The binding site on HypA, a hydrogenase maturation factor from Rhodovastum atsumiense, posed a problem of mixed chemistry. Its helices and loops placed nonpolar side chains beside both acidic and basic ones, so an antibody had to cover greasy surface while finding partners for the charges it buried.

Target sequence: MHETAIVRGLMRILEQKAAESGIRRIVSVRLKVGRLRGLESRQLRGCFALFAEDTLAEGAQLIIEEVPVQAHCPACDRSWVAAAYRLQCPGCGGTEAEIQTGRELYIESFEGERACPKDRTPAGASPFGRRHRITTL

Starting antibody Fv: VH: EVQLQQSGAELVRPGALVKLSCKASGFTYPNFYIHWVKQRPEQGLEWIGRITMLVGFTIYDPKFQGKASITADTSSNTAYLQLSSLTSEDTAVYYCARIRSGSYSGTLEYWGQGTSVTVSS VL: DIQMTQSPASLSVSVGETVTITCRASENIDDDLAWYQQKQGKSPQLLVYAASNLADGVPSRFSGSGSGTQYSLKINSLQSEDFGNYYCQHGVLTTPSTFGGGTKLEIK

Backbone model:
Amino acid sequence: MHETAIVRGLMRILEQKAAESGIRRIVSVRLKVGRLRGLESRQLRGCFALFAEDTLAEGAQLIIEEVPVQAHCPACDRSWVAAAYRLQCPGCGGTEAEIQTGRELYIESFEGERACPKDRTPAGASPFGRRHRITTL
Amino acid sequence: EVQLQQSGAELVRPGALVKLSCKASGFTYPNFYIHWVKQRPEQGLEWIGRITMLVGFTIYDPKFQGKASITADTSSNTAYLQLSSLTSEDTAVYYCARIRSGSYSGTLEYWGQGTSVTVSS
Amino acid sequence: DIQMTQSPASLSVSVGETVTITCRASENIDDDLAWYQQKQGKSPQLLVYAASNLADGVPSRFSGSGSGTQYSLKINSLQSEDFGNYYCQHGVLTTPSTFGGGTKLEIK
Repeated sequence: MHETAIVRGLMRILEQKAAESGIRRIVSVRLKVGRLRGLESRQLRGCFALFAEDTLAEGAQLIIEEVPVQAHCPACDRSWVAAAYRLQCPGCGGTEAEIQTGRELYIESFEGERACPKDRTPAGASPFGRRHRITTL
Repeated sequence: EVQLQQSGAELVRPGALVKLSCKASGFTYPNFYIHWVKQRPEQGLEWIGRITMLVGFTIYDPKFQGKASITADTSSNTAYLQLSSLTSEDTAVYYCARIRSGSYSGTLEYWGQGTSVTVSS
Repeated sequence: DIQMTQSPASLSVSVGETVTITCRASENIDDDLAWYQQKQGKSPQLLVYAASNLADGVPSRFSGSGSGTQYSLKINSLQSEDFGNYYCQHGVLTTPSTFGGGTKLEIK
């Protein structure tokens, strides 16, 4: 399943980045998904929840932000947000539009709690401490 | 009921390579961690490393980098510990273990029975 | 790496006595500490997790305490089945895990 392979790759990246950043628990993940990817958000969330069980990402929220299709007409030097299947230039009617956005698939950031006390509040803090956002671009 | 079944004892010569297995059963979810722990005769416990079963991501104690290689076969829920260039220092019992469910810690609740490796010339 | 210093290395005590084993971490570990019992020829068994919570089936004569860098395992009214080795352990999922050096508890 296409969504299953995506989520498997997502989990591997999260494991690696959390280890590099000293994160012990992942609370949320922000994923940018281009509309042209054809990925189903409900399936992505379902697969993510299943693969995250009994891992550092258990219970983490998967925040999926769709990136719309932005097209550019080189003849008119015009840009617009394309409706799904229509890449026809609204200015000249041409069909030579260039895709500027809409193919993205990447983790923008994730939020987690550190294992290392470098940024932790002293005694009395929650065992999970203050949350940290890690940008993965 | 979580169970970890380890492969049988090994008697091997110095310089050889050995691959130990740990088959996990009794799990509800497809992803989990398997840890490996070494215990030399009459000595304490040493953590070797762990693997994220579904994706194969590993973390090792620096002392075991280059000695140990941990892999997984998700279709059989089996983790493997490969030890290379064996010396007498590798004579030990090797345990696999799994963390406590719902834990964000490395607390090892479930343990295999151990595999004895004897390196003898 | 976080280092765990466990003491004493061994104890010789009688049934009925109360024993305290300590474990010191090289830095704050926020109660991410477990205690294990290992009897001769057997796999380790979890006694205490998250510093103070007893694992299922562990007798109430065992208790864990401590915070920050200093932790203890206490065994009240020691029984003959309690002799063996004890280990503390710190670990999180994203860093290498560490065991203390162990404490051998022997009958006097």

All structures and outcomes here were computed, and none was measured. Antibody residues are marked VH or VL and numbered sequentially along each chain; residues without a chain label belong to the target.

At the start, CDR-H1 lay against target L50, F51 and E53, while CDR-H2 followed the helix bearing R8, R12 and E15. CDR-H3 met D54 and L56, and VL reached the region around R24. A script chose the mutations, and each trial was built on and compared with the template, the best design up to that point.

## Trial 1: VH 29, 57, 101 and VL 93

Given VH Y29S/F57P/S101G and VL L93Y, the variant was expected to fall short of the template in binding. VH F57 had covered target E15, Q16 and A19, whereas proline only grazed the helix. Serine at VH 29 lost the tyrosine's packing against E53, and glycine at VH 101 had no hydroxyl to offer D54. The pose shifted, and VH G102 also lost its hydrogen bond to D54. New VL contacts, including VL Y93 against R24, apparently did not compensate.

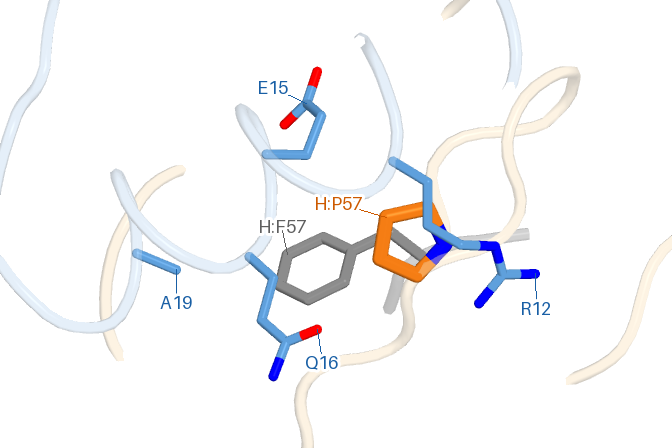
VH F57P near target R12, E15, Q16 and A19, with the old side chain gray, the new one orange and target residues blue. Only one of the repeated predictions is pictured each time, with dashes for its possible hydrogen bonds; the discussion ignores those that don't recur across predictions.

## Trial 2: VH 33 and 98

VH Y33N/R98K appeared inconsequential for predicted binding, and the template stayed. Lysine preserved the salt bridge from VH 98 to target D54. The shorter asparagine gave up the tyrosine's hydrogen bonds to E15 and the L56 backbone, but found the backbone of D54. That bond and some added packing around D54 and T55 may have offset the losses.

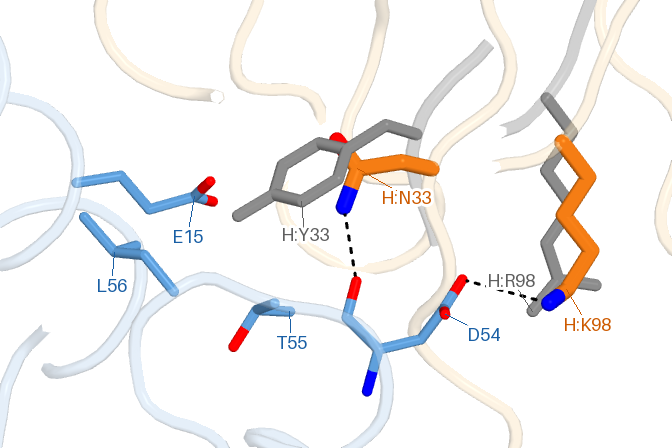
VH Y33N/R98K with target E15, D54, T55 and L56.

## Trial 3: VH 29, 32, 54 and 57

VH Y29L/F32Y/L54H/F57E was predicted to leave the antibody far less able to bind. No reliable complex emerged, so only the old contacts offered clues. VH L54 had rested against target R8 and F51, and histidine was a more polar replacement. Glutamate at VH 57 would have put a negative charge near E15, a plausible but unisolated cause.

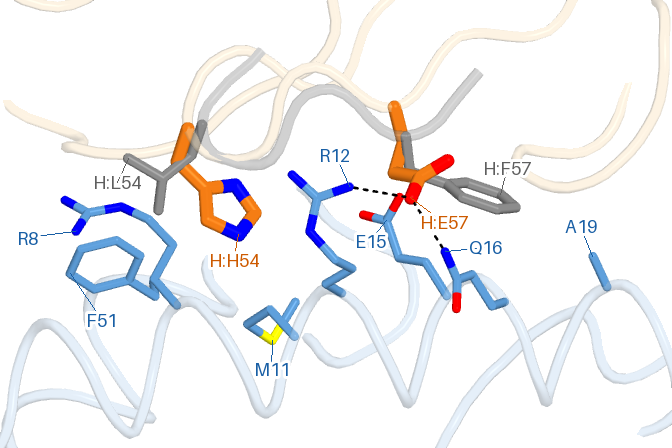
VH F57E/L54H with target R8, R12, E15, Q16 and F51.

## Trial 4: VH 29 and 54

With VH Y29K/L54F, affinity was predicted to rise, and this variant became the template. Lysine kept the packing against target E53 and added a salt bridge to D54, a natural match for this acidic loop. Phenylalanine retained the leucine's contacts with R8 and F51, including the backbone hydrogen bond to R8, while its larger ring also reached T4 and V7. Both changes made chemical sense, but their contributions could not be separated.

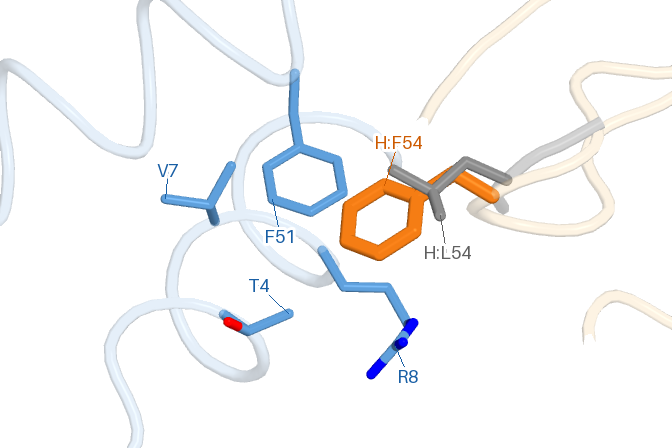
VH L54F with target T4, V7, R8 and F51.

## Trial 5: VH 30 and VL 27

VH P30G with VL E27Q weakened the modelled affinity. Proline had nestled against target L50 and F51, while glycine scarcely reached F51 and would have made the loop more flexible. VL E27 had only brushed K118, and glutamine made no lasting contact. Losing the proline's nonpolar packing therefore seemed the likelier cause.

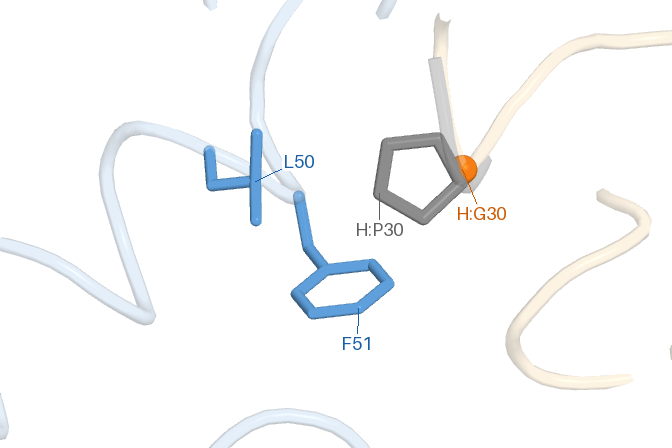
VH P30G beside target L50 and F51.

## Trial 6: VH 30, 52, 54 and VL 30

Carrying VH P30M/T52N/F54E and VL D30W, the antibody was expected to bind less well than the template. Methionine failed to take over the proline's contacts with target L50 and F51. Glutamate at VH 54 formed a salt bridge with R8 but abandoned T4 and V7, while VH N52 kept the hydrogen bond to E15. VL W30 exchanged a salt bridge to R24 for contacts with C116 and T121. The new interactions probably did not repay the lost VH packing.

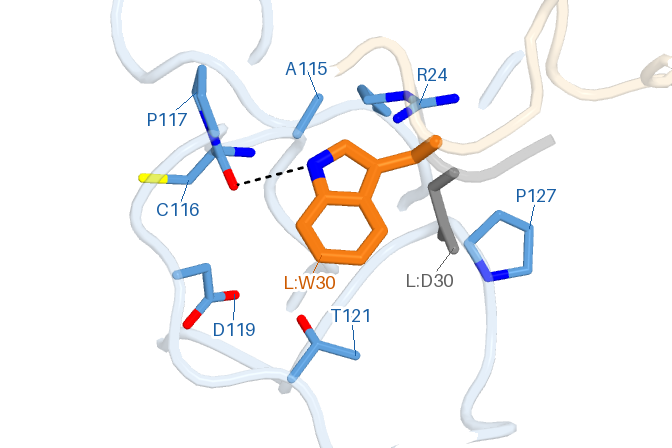
VL D30W with target R24, C116, P117 and T121.

## Trial 7: VH 31, 98, 102 and VL 93

VH N31R/R98G/G102R with VL L93F appeared highly detrimental to predicted binding, and no convincing pose was found. In the template, VH N31 had hydrogen-bonded to the backbone of target F51, VH R98 and G102 had both held D54, and VL L93 had touched L56. Removing a salt bridge while inserting bulky arginines at close contacts may have been too disruptive.

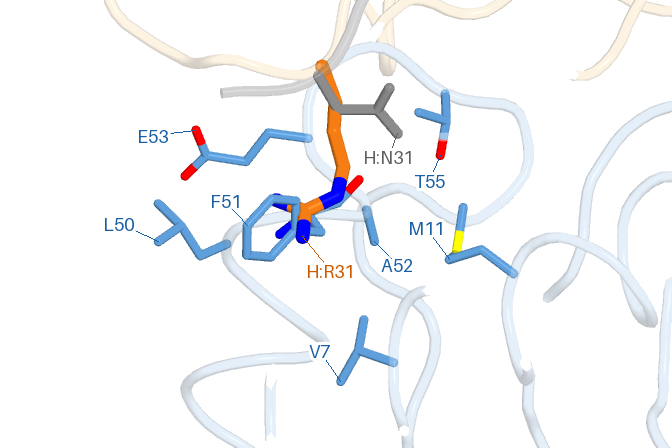
VH N31R, laid onto the earlier design's pose, near target M11, L50, F51 and T55.

## Trial 8: VH 33 and 52

The VH Y33W/T52G variant was predicted to be much less able to bind, and its placement was uncertain. Both original side chains had donated hydrogen bonds to target E15, and both replacements lacked a hydroxyl. Trial 2 had tolerated losing the tyrosine while VH T52 remained, so the trouble may have been the removal of both donors together, or the tryptophan's bulk.

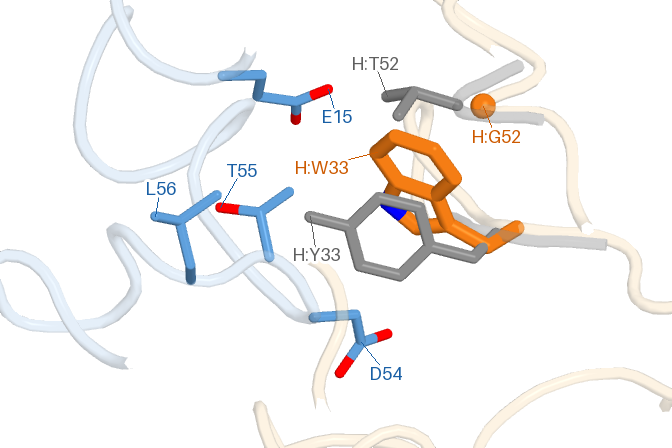
VH Y33W/T52G with target E15, D54, T55 and L56.

## Trial 9: VH 30, 102, 104 and VL 93

With VH P30N/G102I/Y104W and VL L93F, computed affinity fell steeply. VH N30 kept target F51 but lost L50. VH I102 touched T55 and E58, yet the hydrogen bonds from VH 101 and 102 to D54 disappeared. VH W104 did not reproduce the tyrosine's packing against R25 and L56, and VL F93 also left L56. The larger side chains seemed to have displaced a fit that already worked.

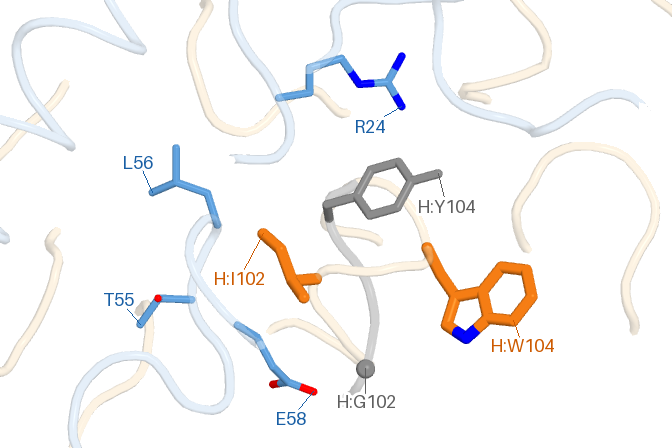
VH Y104W/G102I, with the old binder laid onto the new pose, near target R24, T55, L56 and E58.

## Trial 10: VH 31, 98, 99 and VL 93

VH N31L/R98A/I99T with VL L93T lowered the predicted affinity. VH L31 spread over target M11, F51 and T55, but lost the asparagine's hydrogen bond to the F51 backbone. VH A98 could not pair with D54, VL T93 fell away from L56, and VH Y33 lost its bond to E15. VH 99 had made little contact to begin with. Extra nonpolar contact was apparently a poor trade for these losses.

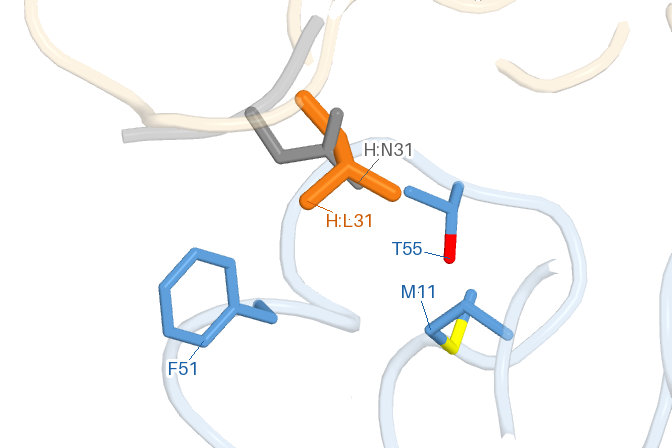
VH N31L against target M11, F51 and T55.

## Trial 11: VH 33, 52, 55 and 104

Given VH Y33N/T52S/V55E/Y104G, the variant was expected to fall far short of the template, and it could not be placed reliably. VH V55 had lain against target R8, M11 and R12. Glutamate might seem suited to those arginines, but it would also have sat near M11 and E15. Meanwhile, glycine removed the VH 104 ring from R25 and L56, and both hydroxyl-bearing partners of E15 were altered, so no single cause stood out.

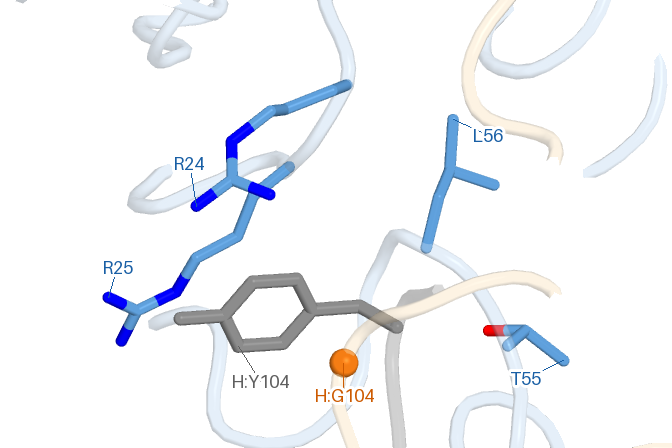
VH Y104G, laid onto the earlier design's pose, near target R24, R25, T55 and L56.

## Trial 12: VL 28, 30, 31 and 95

VL N28V/D30N/D31N/T95S appeared beneficial to predicted binding and was carried forward in the new template. The contacts did not explain why. VL N30 gave up the aspartate's salt bridge to target R24, VL V28 only skimmed P117, and VL 31 and 95 made no steady contact before or after. Removing negative charge may have relieved repulsion within an acidic CDR-L1, while VL D32 still paired with R24.

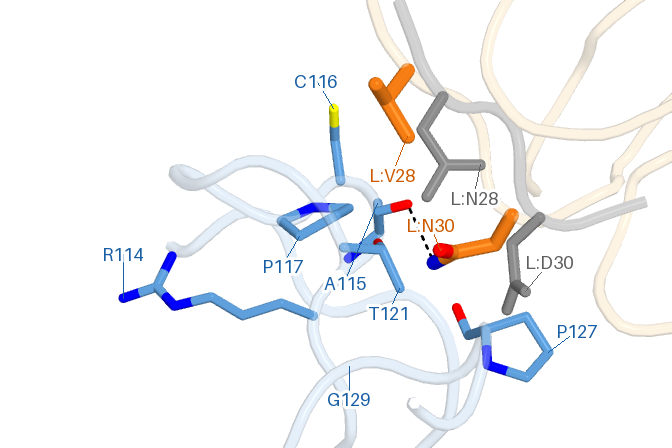
VL D30N/N28V near target C116, P117, T121 and P127.

## Trial 13: VH 55 and VL 93

VH V55W with VL L93D was predicted to leave the antibody far less able to bind. Tryptophan kept the valine's contacts, reached target F51 and T55, and hydrogen-bonded to E15. However, aspartate lost the VL leucine's contact with nonpolar L56, and hydrogen bonds from VH S101 to D54 and VH Y104 to the E58 backbone vanished. Either the bulky ring or the new charge could have disturbed the fit.

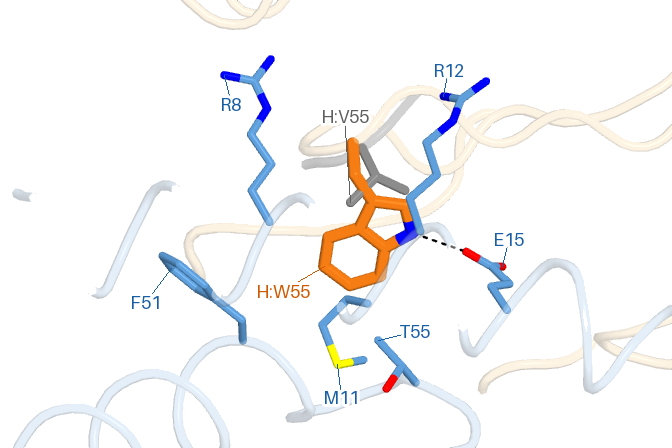
VH V55W with target R8, M11, R12, E15, F51 and T55.

## Trial 14: VH 55 and 101

With VH V55A/S101D, affinity was expected to drop. Alanine still touched target M11 and R12 and kept the backbone hydrogen bond to R12, but no longer reached R8. Aspartate replaced the serine's hydrogen bond to D54 with a like charge close by. Repulsion was a likely contributor, though the reduced packing may also have mattered.

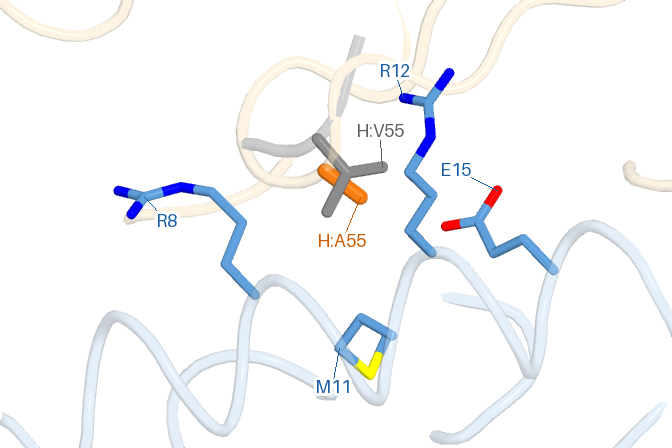
VH V55A with target R8, M11, R12 and E15.

## Trial 15: VH 33, 54, 55 and VL 32

VH Y33H/F54D/V55Y with VL D32W greatly weakened predicted affinity, leaving no trustworthy model of the complex. Aspartate removed the VH ring that had covered target T4, V7 and F51, and tyrosine may have crowded the VH valine's place on the helix. The mutations also removed VH Y33's hydroxyl from E15 and VL D32's charge from R24.

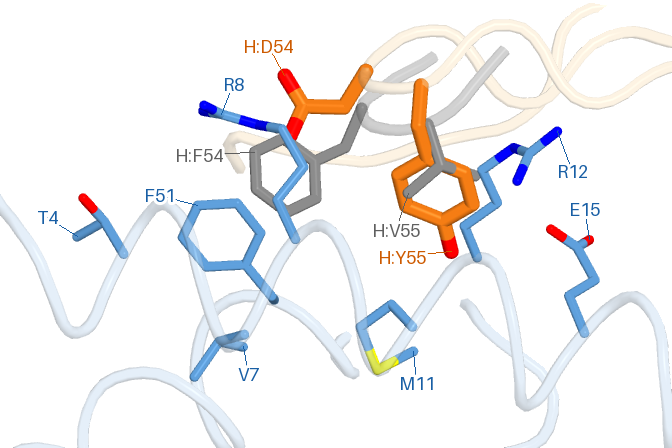
VH V55Y/F54D with target T4, V7, R8, M11, R12 and F51.

## Trial 16: VH 52, 57, 102 and VL 30

Given VH T52S/F57R/G102D and VL N30T, binding was expected to fall well below the template's. VH S52 kept the hydrogen bond to target E15 but lost the threonine's packing, and VH R57 touched Q16 without forming a salt bridge to E15. VH D102 kept its backbone bond to D54 while bringing another acid near it. VH S101 lost D54, and VH Y104 lost L56 and E58. VL T30's new contact with R24 apparently counted for little against these losses.

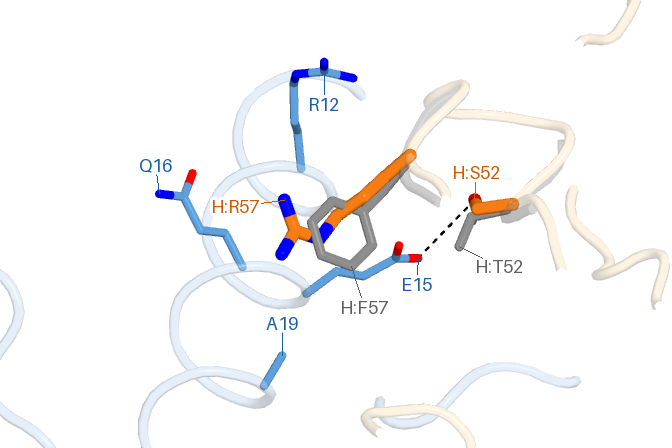
VH F57R/T52S with target R12, E15, Q16 and A19.

## What the predictions favored

The best design came from trial 12 and combined VH Y29K/L54F with VL N28V/D30N/D31N/T95S. It was predicted to bind far better than the starting antibody, with a confidently modelled interface.

Final antibody Fv: VH: EVQLQQSGAELVRPGALVKLSCKASGFTKPNFYIHWVKQRPEQGLEWIGRITMFVGFTIYDPKFQGKASITADTSSNTAYLQLSSLTSEDTAVYYCARIRSGSYSGTLEYWGQGTSVTVSS VL: DIQMTQSPASLSVSVGETVTITCRASEVINNDLAWYQQKQGKSPQLLVYAASNLADGVPSRFSGSGSGTQYSLKINSLQSEDFGNYYCQHGVLTSPSTFGGGTKLEIK

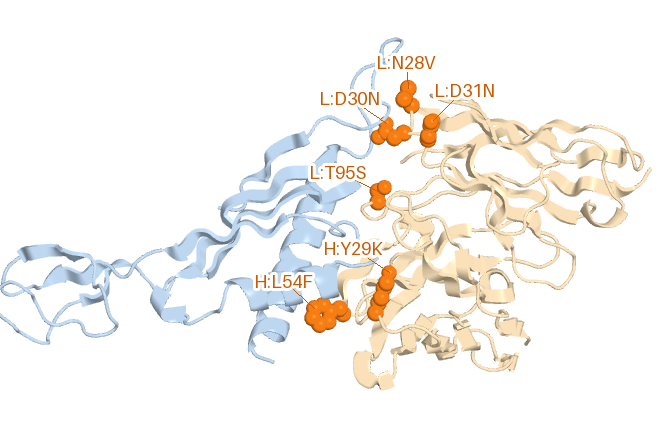
The whole final complex, with the target pale blue, the antibody pale orange and side chains that differ from the start as orange spheres.

Because mutations came in groups, the preferences at individual positions remained inferences. Around target D54, the predictions favored positive charges at VH 29 and 98, a small hydrogen-bond donor at VH 101 and glycine at VH 102. Target E15 was served by VH R50 and the hydroxyls of VH T52 and Y33, although the tyrosine was replaceable in one setting.

For packing, they favored phenylalanine at VH 54 over target T4, V7 and F51, proline at VH 30 against L50 and F51, valine at VH 55 and an aromatic ring at VH 57. VH N31 bonded to the F51 backbone, and VH Y104 and VL L93 covered L56. Nearby, VL T94 held the I23 backbone and VL D32 paired with R24, while the neighboring VL acids proved dispensable.

The changes to avoid were acids near target D54 or E15, charges in place of nonpolar packing, and extra bulk at VH 55, VH 102 or VL 93. New contacts were seldom favored when they came at the cost of established hydrogen bonds and close packing.